# Substitutions at an antibody interface with CopZ

The target is the bacterial copper chaperone CopZ.

Target sequence: MERVELAVKGMHCENCVASVTQALKAINGVKLARVSLENEQADVTYDPSKTSLQALKDAVEAAGYQVAS

Starting antibody Fv, with heavy chain (HC) and light chain (LC) each numbered sequentially: VH: QVQLQQSGPGLVKPSQTLSLTCGISGDSISTSFHPWNWLRQSPSRGLEWLGRTVIYGKTYNDYAVSMKSRITINPDTSRNQFSLQLNSVTPEDTAVYYCARDLHPDDGPSNYSLDVWGRGTLVTVSS VL: QSVLTQPPSASGTPGQRVTISCSGSSSNSSRFAVNWYQQVPGKPPKLLIYYDNKRHSGVSDRFSGSKSGTSASLAISGLQSEDEADYYCEAMLFITYSTVFGGGTKLTVL

A model of the two together, with the target as the first chain:
């Protein structure tokens, strides 16, 4: 298991949080995805044998939000 | 198999703290990566989720918004159990209290569903 | 009131198919999976269906779940007298990570 906190820009509402959460939770190998509107971040725990950090970033960006380092 | 065993007093006076403990057998609170929940049920409010705790490298706690000012849930990894403390109780807190484990599917998107339940503990709040 | 709305009762005769609805009051409830529980009086709830349509281990294939938009359904085919119980839907809300239950449906087998 690996854990990462992604900085997610552009989230300003409940629907934004829902979209990012669902995009991350749809990834095979994501065990926990906790998205904070207040902190502008996604705290993700995942199985590195099934997915990758880049796949997490790609999913957030495909949902319409930017991931910062 | 996984079993949850609840303990705690069944009678609590108004304004005191309700304290319950849920013991876990057949699974590990620290290494299983399952979330662990407290719920309650009464005729007037039905089935009501109170909060959860989970250990994934750090401890995450979630509490029902209506309970957030009064509730604490603590994992105890050395005793393989987790507790509920509810402060400043009133007769409206009278209910059957349950602990329950969330299912953790291995191959799908993560999901919160309550697959193992304790037998329940009736707690009466009465003066 | 509950975020998830269920009819308070349902009924059927043995062998019939019965459905129990669960409607959300906001778009967020449609974005998380819905779970279904059976509760026989005097016992804790038992997980039947998780992730909208997946049966939990040991649950009869007479039970099925579906979801469309903000509405979910539990279907029971080949209704039997032991299916008489309370049924609850449940989902997690995104912002608060709160778990919410519907008000429950009492199923009577006539």
């Amino acid at each position: 298991m690996e854990r990462v906190e992604l900085a997610v820009k552009g989230m300003h509402c409940e629907n934004c949080v829902a979209s990012v959460t669902q995009a991350l939770k749809a990834i095979n190998g994501v065990k926990l995805a906790r998205v904070s509107l207040e902190n502008e971040q996604a705290d993700v725990t995942y199985d590195p044998s099934k997915t990758s950090l880049q796949a997490l970033k790609d999913a957030v960006e495909a949902a319409g939000y930017q991931v910062a380092s | 198999q996984v079993q949850l065993q609840q303990s705690g007093p069944g009678l609590v006076k108004p304004s005191q703290t309700l304290s319950l403990t849920c013991g876990i057998s057949g699974d590990s609170i620290s290494t299983s990566f399952h979330p662990w929940n407290w719920l309650r049920q009464s005729p007037s409010r039905g089935l009501e989720w109170l909060g959860r705790t989970v250990i994934y490298g750090k401890t995450y706690n979630d509490y029902a918004v209506s309970m957030k000012s009064r509730i604490t849930i603590n994992p105890d990894t050395s005793r393989n159990q987790f507790s509920l403390q509810l402060n400043s109780v009133t007769p409206e807190d009278t209910a059957v209290y349950y602990c329950a484990r969330d299912l953790h599917p291995d191959d799908g998107p993560s999901n919160y569903s309550l697959d193992v339940w304790g037998r329940g503990t009736l707690v009466t709040v009465s003066s | 009131q509950s975020v998830l709305t269920q009819p308070p009762s349902a009924s059927g005769t043995p062998g019939q198919r019965v459905t129990i609805s669960c409607s959300g009051s906001s778009s967020n409830s449609s974005r998380f999976a819905v779970n279904w529980y059976q509760q026989v009086p005097g016992k804790p709830p038992k997980l039947l269906i998780y992730y909208d349509n997946k049966r939990h281990s040991g649950v009869s294939d007479r039970f099925s779940g579906s979801k469309s938009g903000t509405s979910a359904s539990l279907a029971i085919s080949g209704l039997q007298s032991e299916d008489e119980a309370d049924y609850y839907c449940e989902a997690m809300l995104f912002i608060t990570y709160s778990t919410v239950f519907g008000g429950g449906t009492k199923l009577t087998v006539l």

Every structure and binding outcome here is a computed prediction, not a measurement.

## Design 1: HC Y60D and HC P109Y

With HC Y60D and HC P109Y, the binder is predicted to bind more weakly than the starting antibody, our reference until something improves on it.

In CDR-H2, HC Tyr60 hydrogen-bonds to the target's Arg3 and Asp43 and rests against Leu32 and Arg34. HC Pro109, in CDR-H3, only grazes target Lys25 and Ala26. The variant cannot be placed reliably on CopZ, so its contacts are unknown. An aspartate might repel target Asp43, or a bulky tyrosine might disturb CDR-H3, but the two effects cannot be separated. Neither substitution is kept.

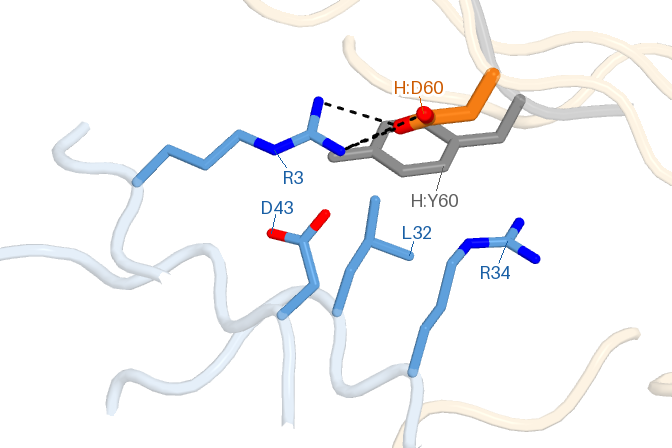
HC Y60D beside target Arg3, Leu32, Arg34 and Asp43, with the old side chain gray, the new one orange and target residues blue. Dashes in these pictures mark polar contacts in a single prediction; the text follows the consensus of the predictions, so the two can differ.

## Design 2: LC I95S

The LC I95S variant is predicted to bind about as well as the reference. In CDR-L3, LC Ile95 lies against Glu14 and Val17 on a target helix. The smaller, polar serine reaches only Glu14, which suggests that the hydrophobic contact with Val17 contributes little. The reference stays.

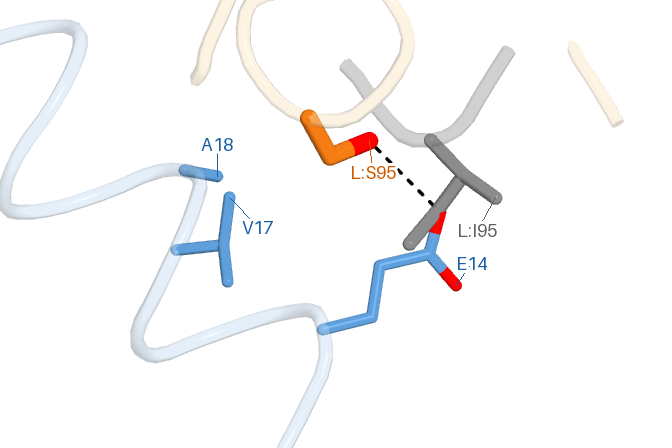
LC I95S near target Glu14, Val17 and Ala18, with the old binder overlaid on the new pose.

## Design 3: HC G57Y

With HC G57Y present, the binder's modeled grip on CopZ stays about the same. HC Gly57, in CDR-H2, has no stable contact, whereas tyrosine leans on target Arg3 and hydrogen-bonds to its backbone. Two hydrogen bonds disappear elsewhere, from HC Tyr60 to target Arg3 and from LC Arg31 to target Ser19. Gains and losses may cancel, and the substitution is set aside.

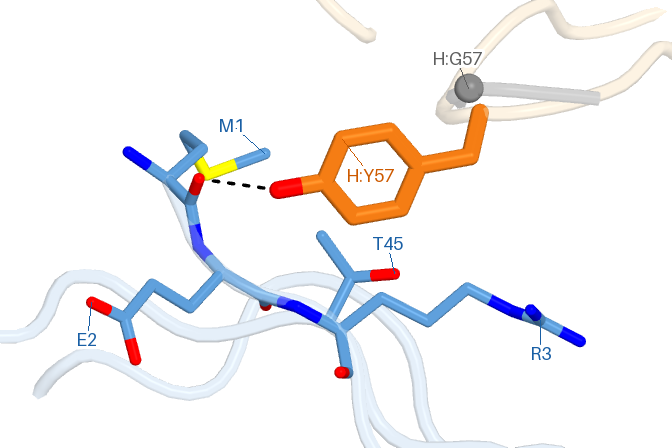
HC G57Y with target Met1, Glu2, Arg3 and Thr45.

## Design 4: HC D107G and LC I95V

Within the binder, HC D107G and LC I95V leave predicted affinity essentially unaltered. Glycine removes the salt bridge between HC Asp107, in CDR-H3, and target Lys50. Valine at LC 95, one carbon smaller than isoleucine, keeps target Glu14 but loses Val17. The bond from LC Arg31 to target Ser19 also goes. None of these lost contacts seems essential, and the reference is unchanged.

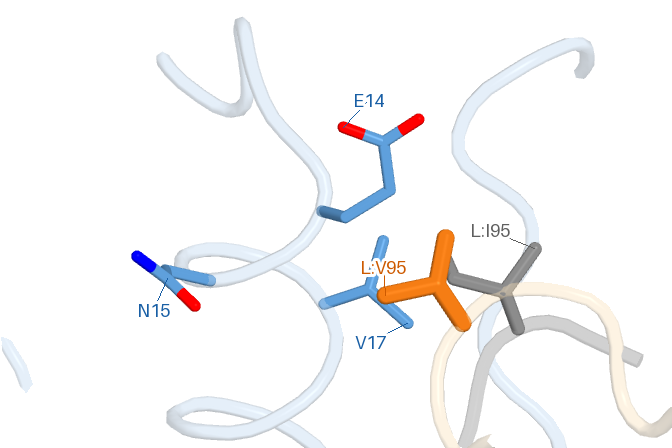
LC I95V beside target Glu14, Asn15 and Val17.

## Design 5: HC S110V

HC S110V is expected to leave the complex about as stable as before. In CDR-H3, HC Ser110 sits against target Lys31, and valine reaches Lys25 as well. A lysine's carbon chain offers some nonpolar surface, but covering more of it apparently earns little here. Serine stays.

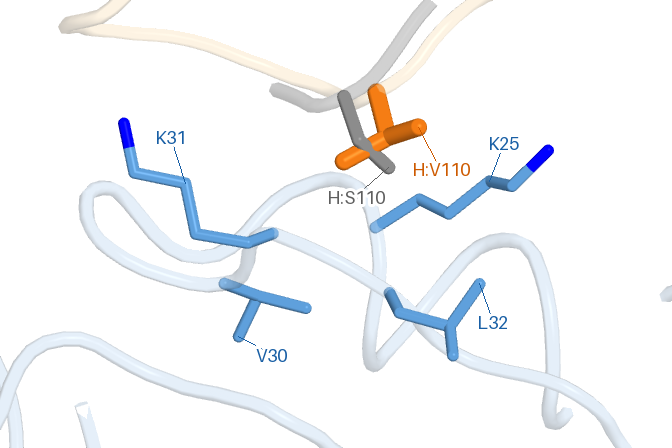
HC S110V among target Lys25, Val30, Lys31 and Leu32.

## Design 6: HC Y60Q and HC N61D

Evaluated together, HC Y60Q and HC N61D give a binder predicted to bind about as strongly as the reference.

HC Gln60 trades the tyrosine's contacts with target Arg3, Leu32, Arg34 and Asp43 for a hydrogen bond to Arg34. Its CDR-H2 neighbor, HC 61, makes no lasting contact in either form. Elsewhere, HC Ser110 gains a hydrogen bond to the backbone of target Val30, while LC Arg31 loses its bond to target Ser19. The ring at HC 60 therefore looks replaceable, at least in this pairing. Neither substitution is carried forward.

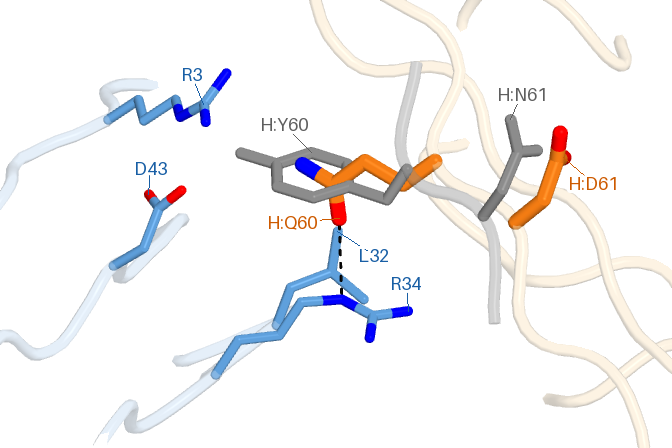
HC Y60Q and HC N61D with target Arg3, Leu32, Arg34 and Asp43.

## Design 7: HC S110G

The HC S110G variant is computed to bind CopZ about equally well. Without a side chain, the position loses its contact with target Lys31. Since glycine, serine and valine perform alike, side-chain packing here probably matters little. The reference stands.

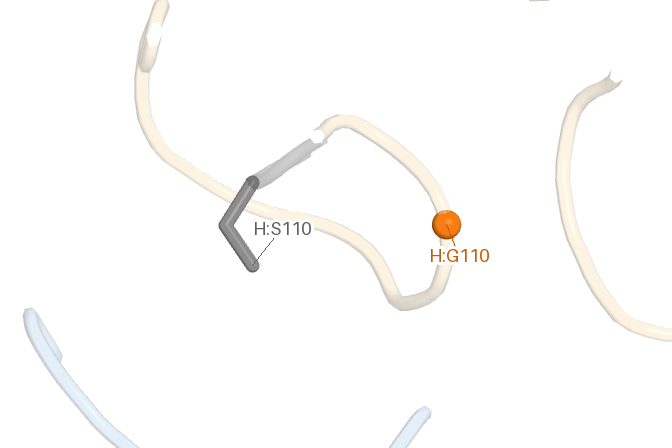
HC S110G, with the old binder superimposed on the new pose.

## Design 8: HC D106R and LC F94Y

When HC D106R and LC F94Y are both present, the binder's hold is predicted to loosen.

In the reference, HC Asp106 in CDR-H3 makes a backbone hydrogen bond to target Lys50, and LC Phe94 in CDR-L3 covers Ala18, Thr21 and Gln22 on the target helix. The variant's modeled position is too uncertain to yield contacts. Reversing a negative charge near a lysine could cause repulsion, but the added tyrosine hydroxyl cannot be ruled out. Both are dropped.

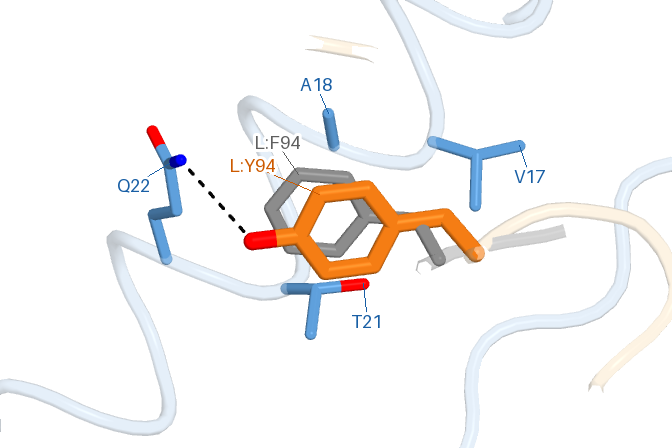
LC F94Y near target Val17, Ala18, Thr21 and Gln22.

## Design 9: LC F32L and LC F94Y

The LC F32L and LC F94Y substitutions make little difference to computed affinity. LC 32, in CDR-L1, has no stable target contact before or after. LC Tyr94 still covers target Ala18 and Thr21 but lets go of Gln22. Tolerance of tyrosine here points toward HC D106R as the problem in Design 8, without proving it. The reference remains the starting antibody.

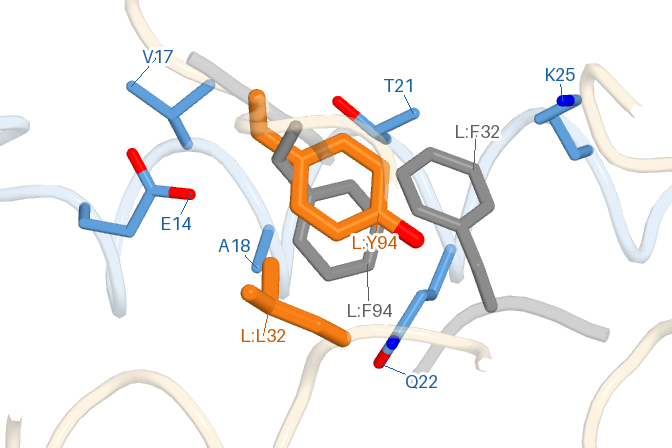
LC F94Y and LC F32L with target Glu14, Val17, Ala18, Thr21, Gln22 and Lys25.

## Design 10: LC S30K

LC S30K is expected to leave the strength of the complex roughly unchanged. LC Ser30, in CDR-L1, does not engage CopZ consistently, and the longer lysine merely brushes target Gln22, forming no salt bridge. LC Arg31 again loses its hydrogen bond to target Ser19. The lysine is not kept.

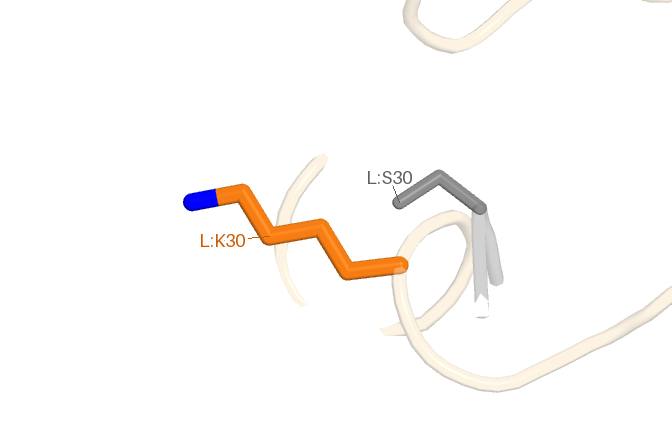
A close view of LC S30K.

## Design 11: HC P105Q

With HC P105Q, the binder is predicted to bind more strongly than the reference.

The position's own contacts do not explain this: HC Pro105, in CDR-H3, only skims target Lys31, and glutamine has no persistent contact. However, HC Tyr112 gains a hydrogen bond to the backbone of that lysine. Proline restricts backbone geometry, so replacing it may let the loop settle more favorably. This design becomes the reference.

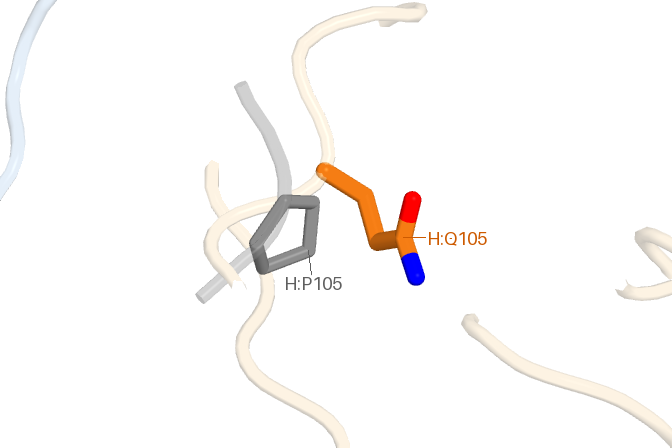
A close view of HC P105Q.

## Design 12: LC A33E and LC I95S

The variant with LC A33E and LC I95S is predicted to bind worse than the new reference.

In CDR-L1, LC Ala33 has no stable contact, while glutamate forms a salt bridge with target Lys25. LC Ser95 again keeps target Glu14 and loses Val17. Meanwhile, CDR-H3 changes partners. Target Lys31 loses a salt bridge with HC Asp106 and its backbone bond with HC Tyr112, and HC Ser110 comes off target Lys25. In exchange, HC Gln105 and HC Asp106 make backbone hydrogen bonds to target Lys31 and Lys50, respectively, and HC Asp107 pairs with Lys50.

This reshuffling may cost more than the new salt bridges supply. The pair is not adopted.

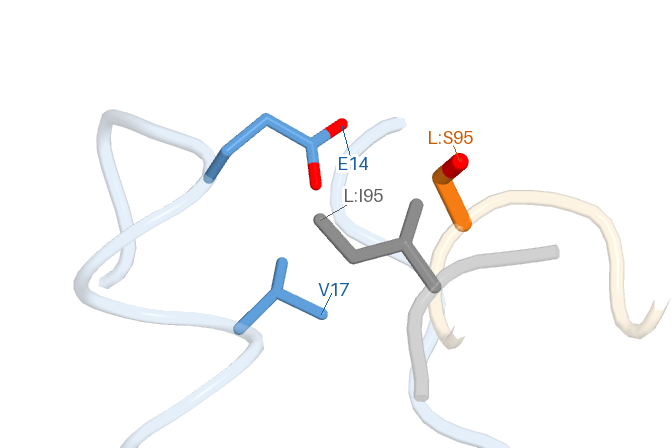
LC I95S beside target Glu14 and Val17.

## Design 13: HC Y56D, HC H104D and LC A33E

Provided HC Y56D, HC H104D and LC A33E are all present, the binder's hold is expected to tighten.

In CDR-H2, HC Tyr56 lies across Lys31, Leu32 and Thr45 on the target's strands. Aspartate keeps the Leu32 contact, hydrogen-bonds to Thr45 and adds a backbone hydrogen bond to target Arg3. In CDR-H3, HC His104 hydrogen-bonds to target Lys31 and the Val30 backbone, whereas aspartate only grazes Lys31. LC Glu33 has no steady partner this time. Packing is also lost between HC Tyr60 and target Leu32, and between LC Arg31 and target Ala18.

Negative charge plausibly suits the basic patch around target Arg3 and Lys31, though no single substitution can take the credit. All three enter the reference.

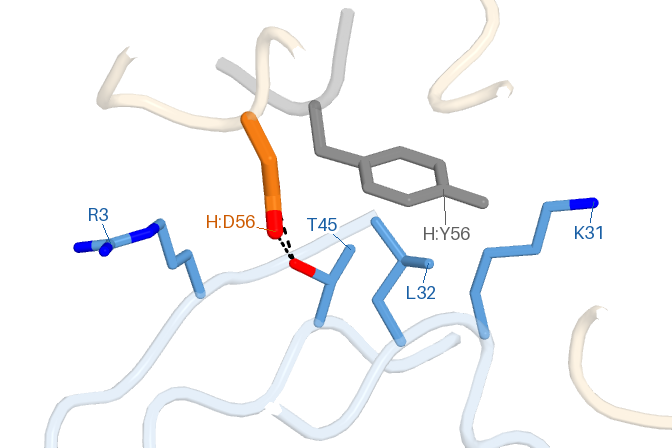
HC Y56D with target Arg3, Lys31, Leu32 and Thr45.

## Design 14: HC D56Y, HC Y112T and LC F94Y

Within this binder, HC D56Y, HC Y112T and LC F94Y together decrease predicted affinity.

Restoring HC Tyr56 exchanges the hydrogen bonds to target Arg3 and Thr45 for the earlier packing, and HC Tyr60 returns to target Leu32. Threonine at HC 112 loses the tyrosine's faint contact with target Leu32 and Arg34. LC Tyr94 rests on target Thr21 and Lys25, leaving Ala18 and Gln22. Losing the polar contacts at HC 56 is a plausible cause, but it is not isolated. The reference stays.

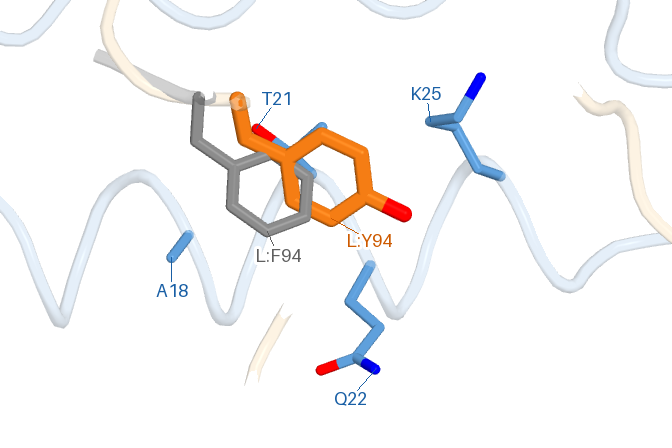
LC F94Y against target Ala18, Thr21, Gln22 and Lys25.

## Design 15: HC P109T

HC P109T is expected to neither strengthen nor weaken the complex appreciably. HC Pro109 now rests on target Lys25, a contact that threonine gives up. A new salt bridge from HC Asp106 to target Lys50 and a hydrogen bond from LC Glu33 to target Gln22 may compensate. Removing a CDR-H3 proline is evidently no general recipe, and this one is retained.

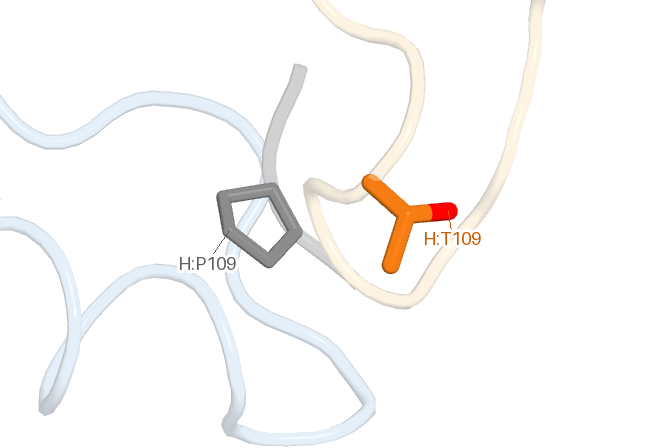
HC P109T, with the old binder overlaid on the new pose.

## Design 16: HC G57Y and LC I95S

Evaluated as a pair, HC G57Y and LC I95S give stronger predicted binding than the reference.

Where HC Gly57 hardly reaches target Arg3, tyrosine lies against Arg3 and Glu5 and hydrogen-bonds to Glu5. HC Lys58 no longer sits close to the like charge of target Arg3, and HC Phe33 now touches that arginine. HC Tyr60 loses its bond to Arg3 but regains target Leu32, and HC Asp107 pairs with target Lys50. LC Ser95 once more keeps only target Glu14.

Each substitution alone was neutral in the starting antibody, so the gain seems to depend on their pairing or on the intervening changes. The contacts suggest a better fit around CDR-H2, although a contribution from serine cannot be excluded. Both join the reference.

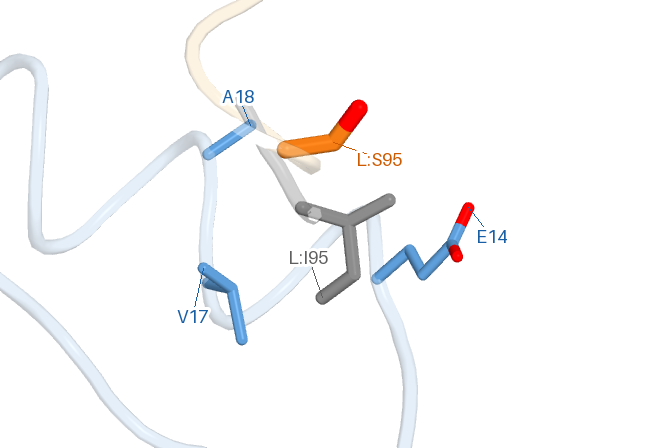
LC I95S near target Glu14, Val17 and Ala18.

## Design 17: HC D56Y and LC F94Y

The variant with HC D56Y and LC F94Y is predicted to bind worse than the reference.

HC Asp56 now forms a salt bridge with target Arg3 and a hydrogen bond to Thr45. Tyrosine loses both and simply lies on target Lys31, Leu32 and Thr45. HC Tyr57 shifts from target Glu5 to Glu2 and the Met1 backbone, HC Phe33 leaves target Arg3, and HC Arg52 comes near the like-charged target Arg34. LC Tyr94 preserves the phenylalanine's contacts with the helix, so HC 56 is the likelier source of the loss. Neither substitution is kept.

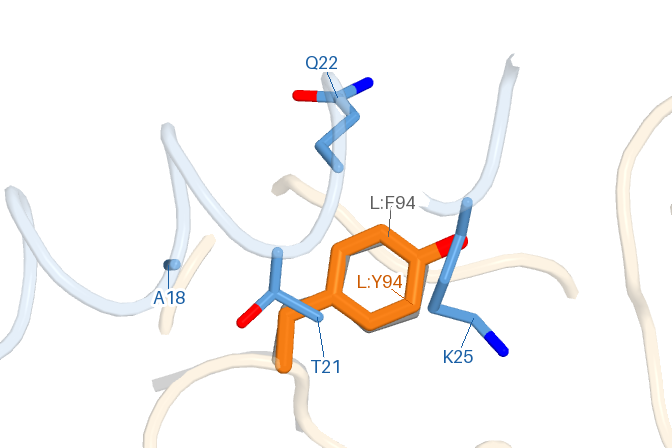
LC F94Y with target Ala18, Thr21, Gln22 and Lys25.

## The resulting antibody

Design 16 is the best overall, with far better predicted binding than the start. It carries HC Y56D, G57Y, H104D and P105Q, plus LC A33E and I95S.

Its sequence: VH: QVQLQQSGPGLVKPSQTLSLTCGISGDSISTSFHPWNWLRQSPSRGLEWLGRTVIDYKTYNDYAVSMKSRITINPDTSRNQFSLQLNSVTPEDTAVYYCARDLDQDDGPSNYSLDVWGRGTLVTVSS VL: QSVLTQPPSASGTPGQRVTISCSGSSSNSSRFEVNWYQQVPGKPPKLLIYYDNKRHSGVSDRFSGSKSGTSASLAISGLQSEDEADYYCEAMLFSTYSTVFGGGTKLTVL

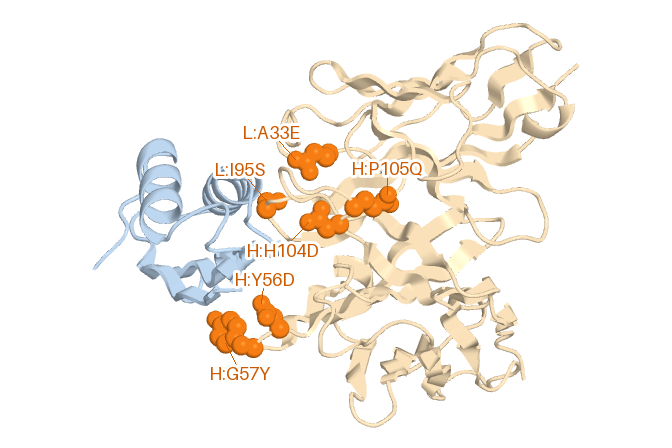
The whole final complex, with CopZ pale blue, the binder pale orange and side chains that differ from the start as orange spheres.

## What CopZ wants from a binder

The predictions favor matched charges along the target's strands. In the confidently modeled final interface, HC Asp56 pairs with target Arg3, HC Asp104 with Lys31, the framework's HC Asp62 with Arg34, and HC Lys58 with Glu5 and Asp43. Aspartate at HC 56 has the most support, though it is never tested alone. Nearby, HC Tyr57 and HC Tyr60 combine ring packing with hydrogen bonds to target Glu5 and Asp43, respectively.

On the target helix, the favored design places aromatic LC Phe94 and LC Tyr97 around Thr21, while LC Arg31 hydrogen-bonds to target Ser19 and Gln22. A small side chain suffices at LC 95. In CDR-H3, glutamine is favored over proline at HC 105, probably through loop shape, whereas HC 107 and HC 110 tolerate change.

The predictions argue for caution with tyrosine at HC 56, aspartate at HC 60 together with tyrosine at HC 109, and arginine at HC 106, all implicated only through combined substitutions. Tyrosine at LC 94 appears in no improved design. Avoid judging a substitution by its new contact alone, because its predicted value can depend on what the neighboring residues gain or give up.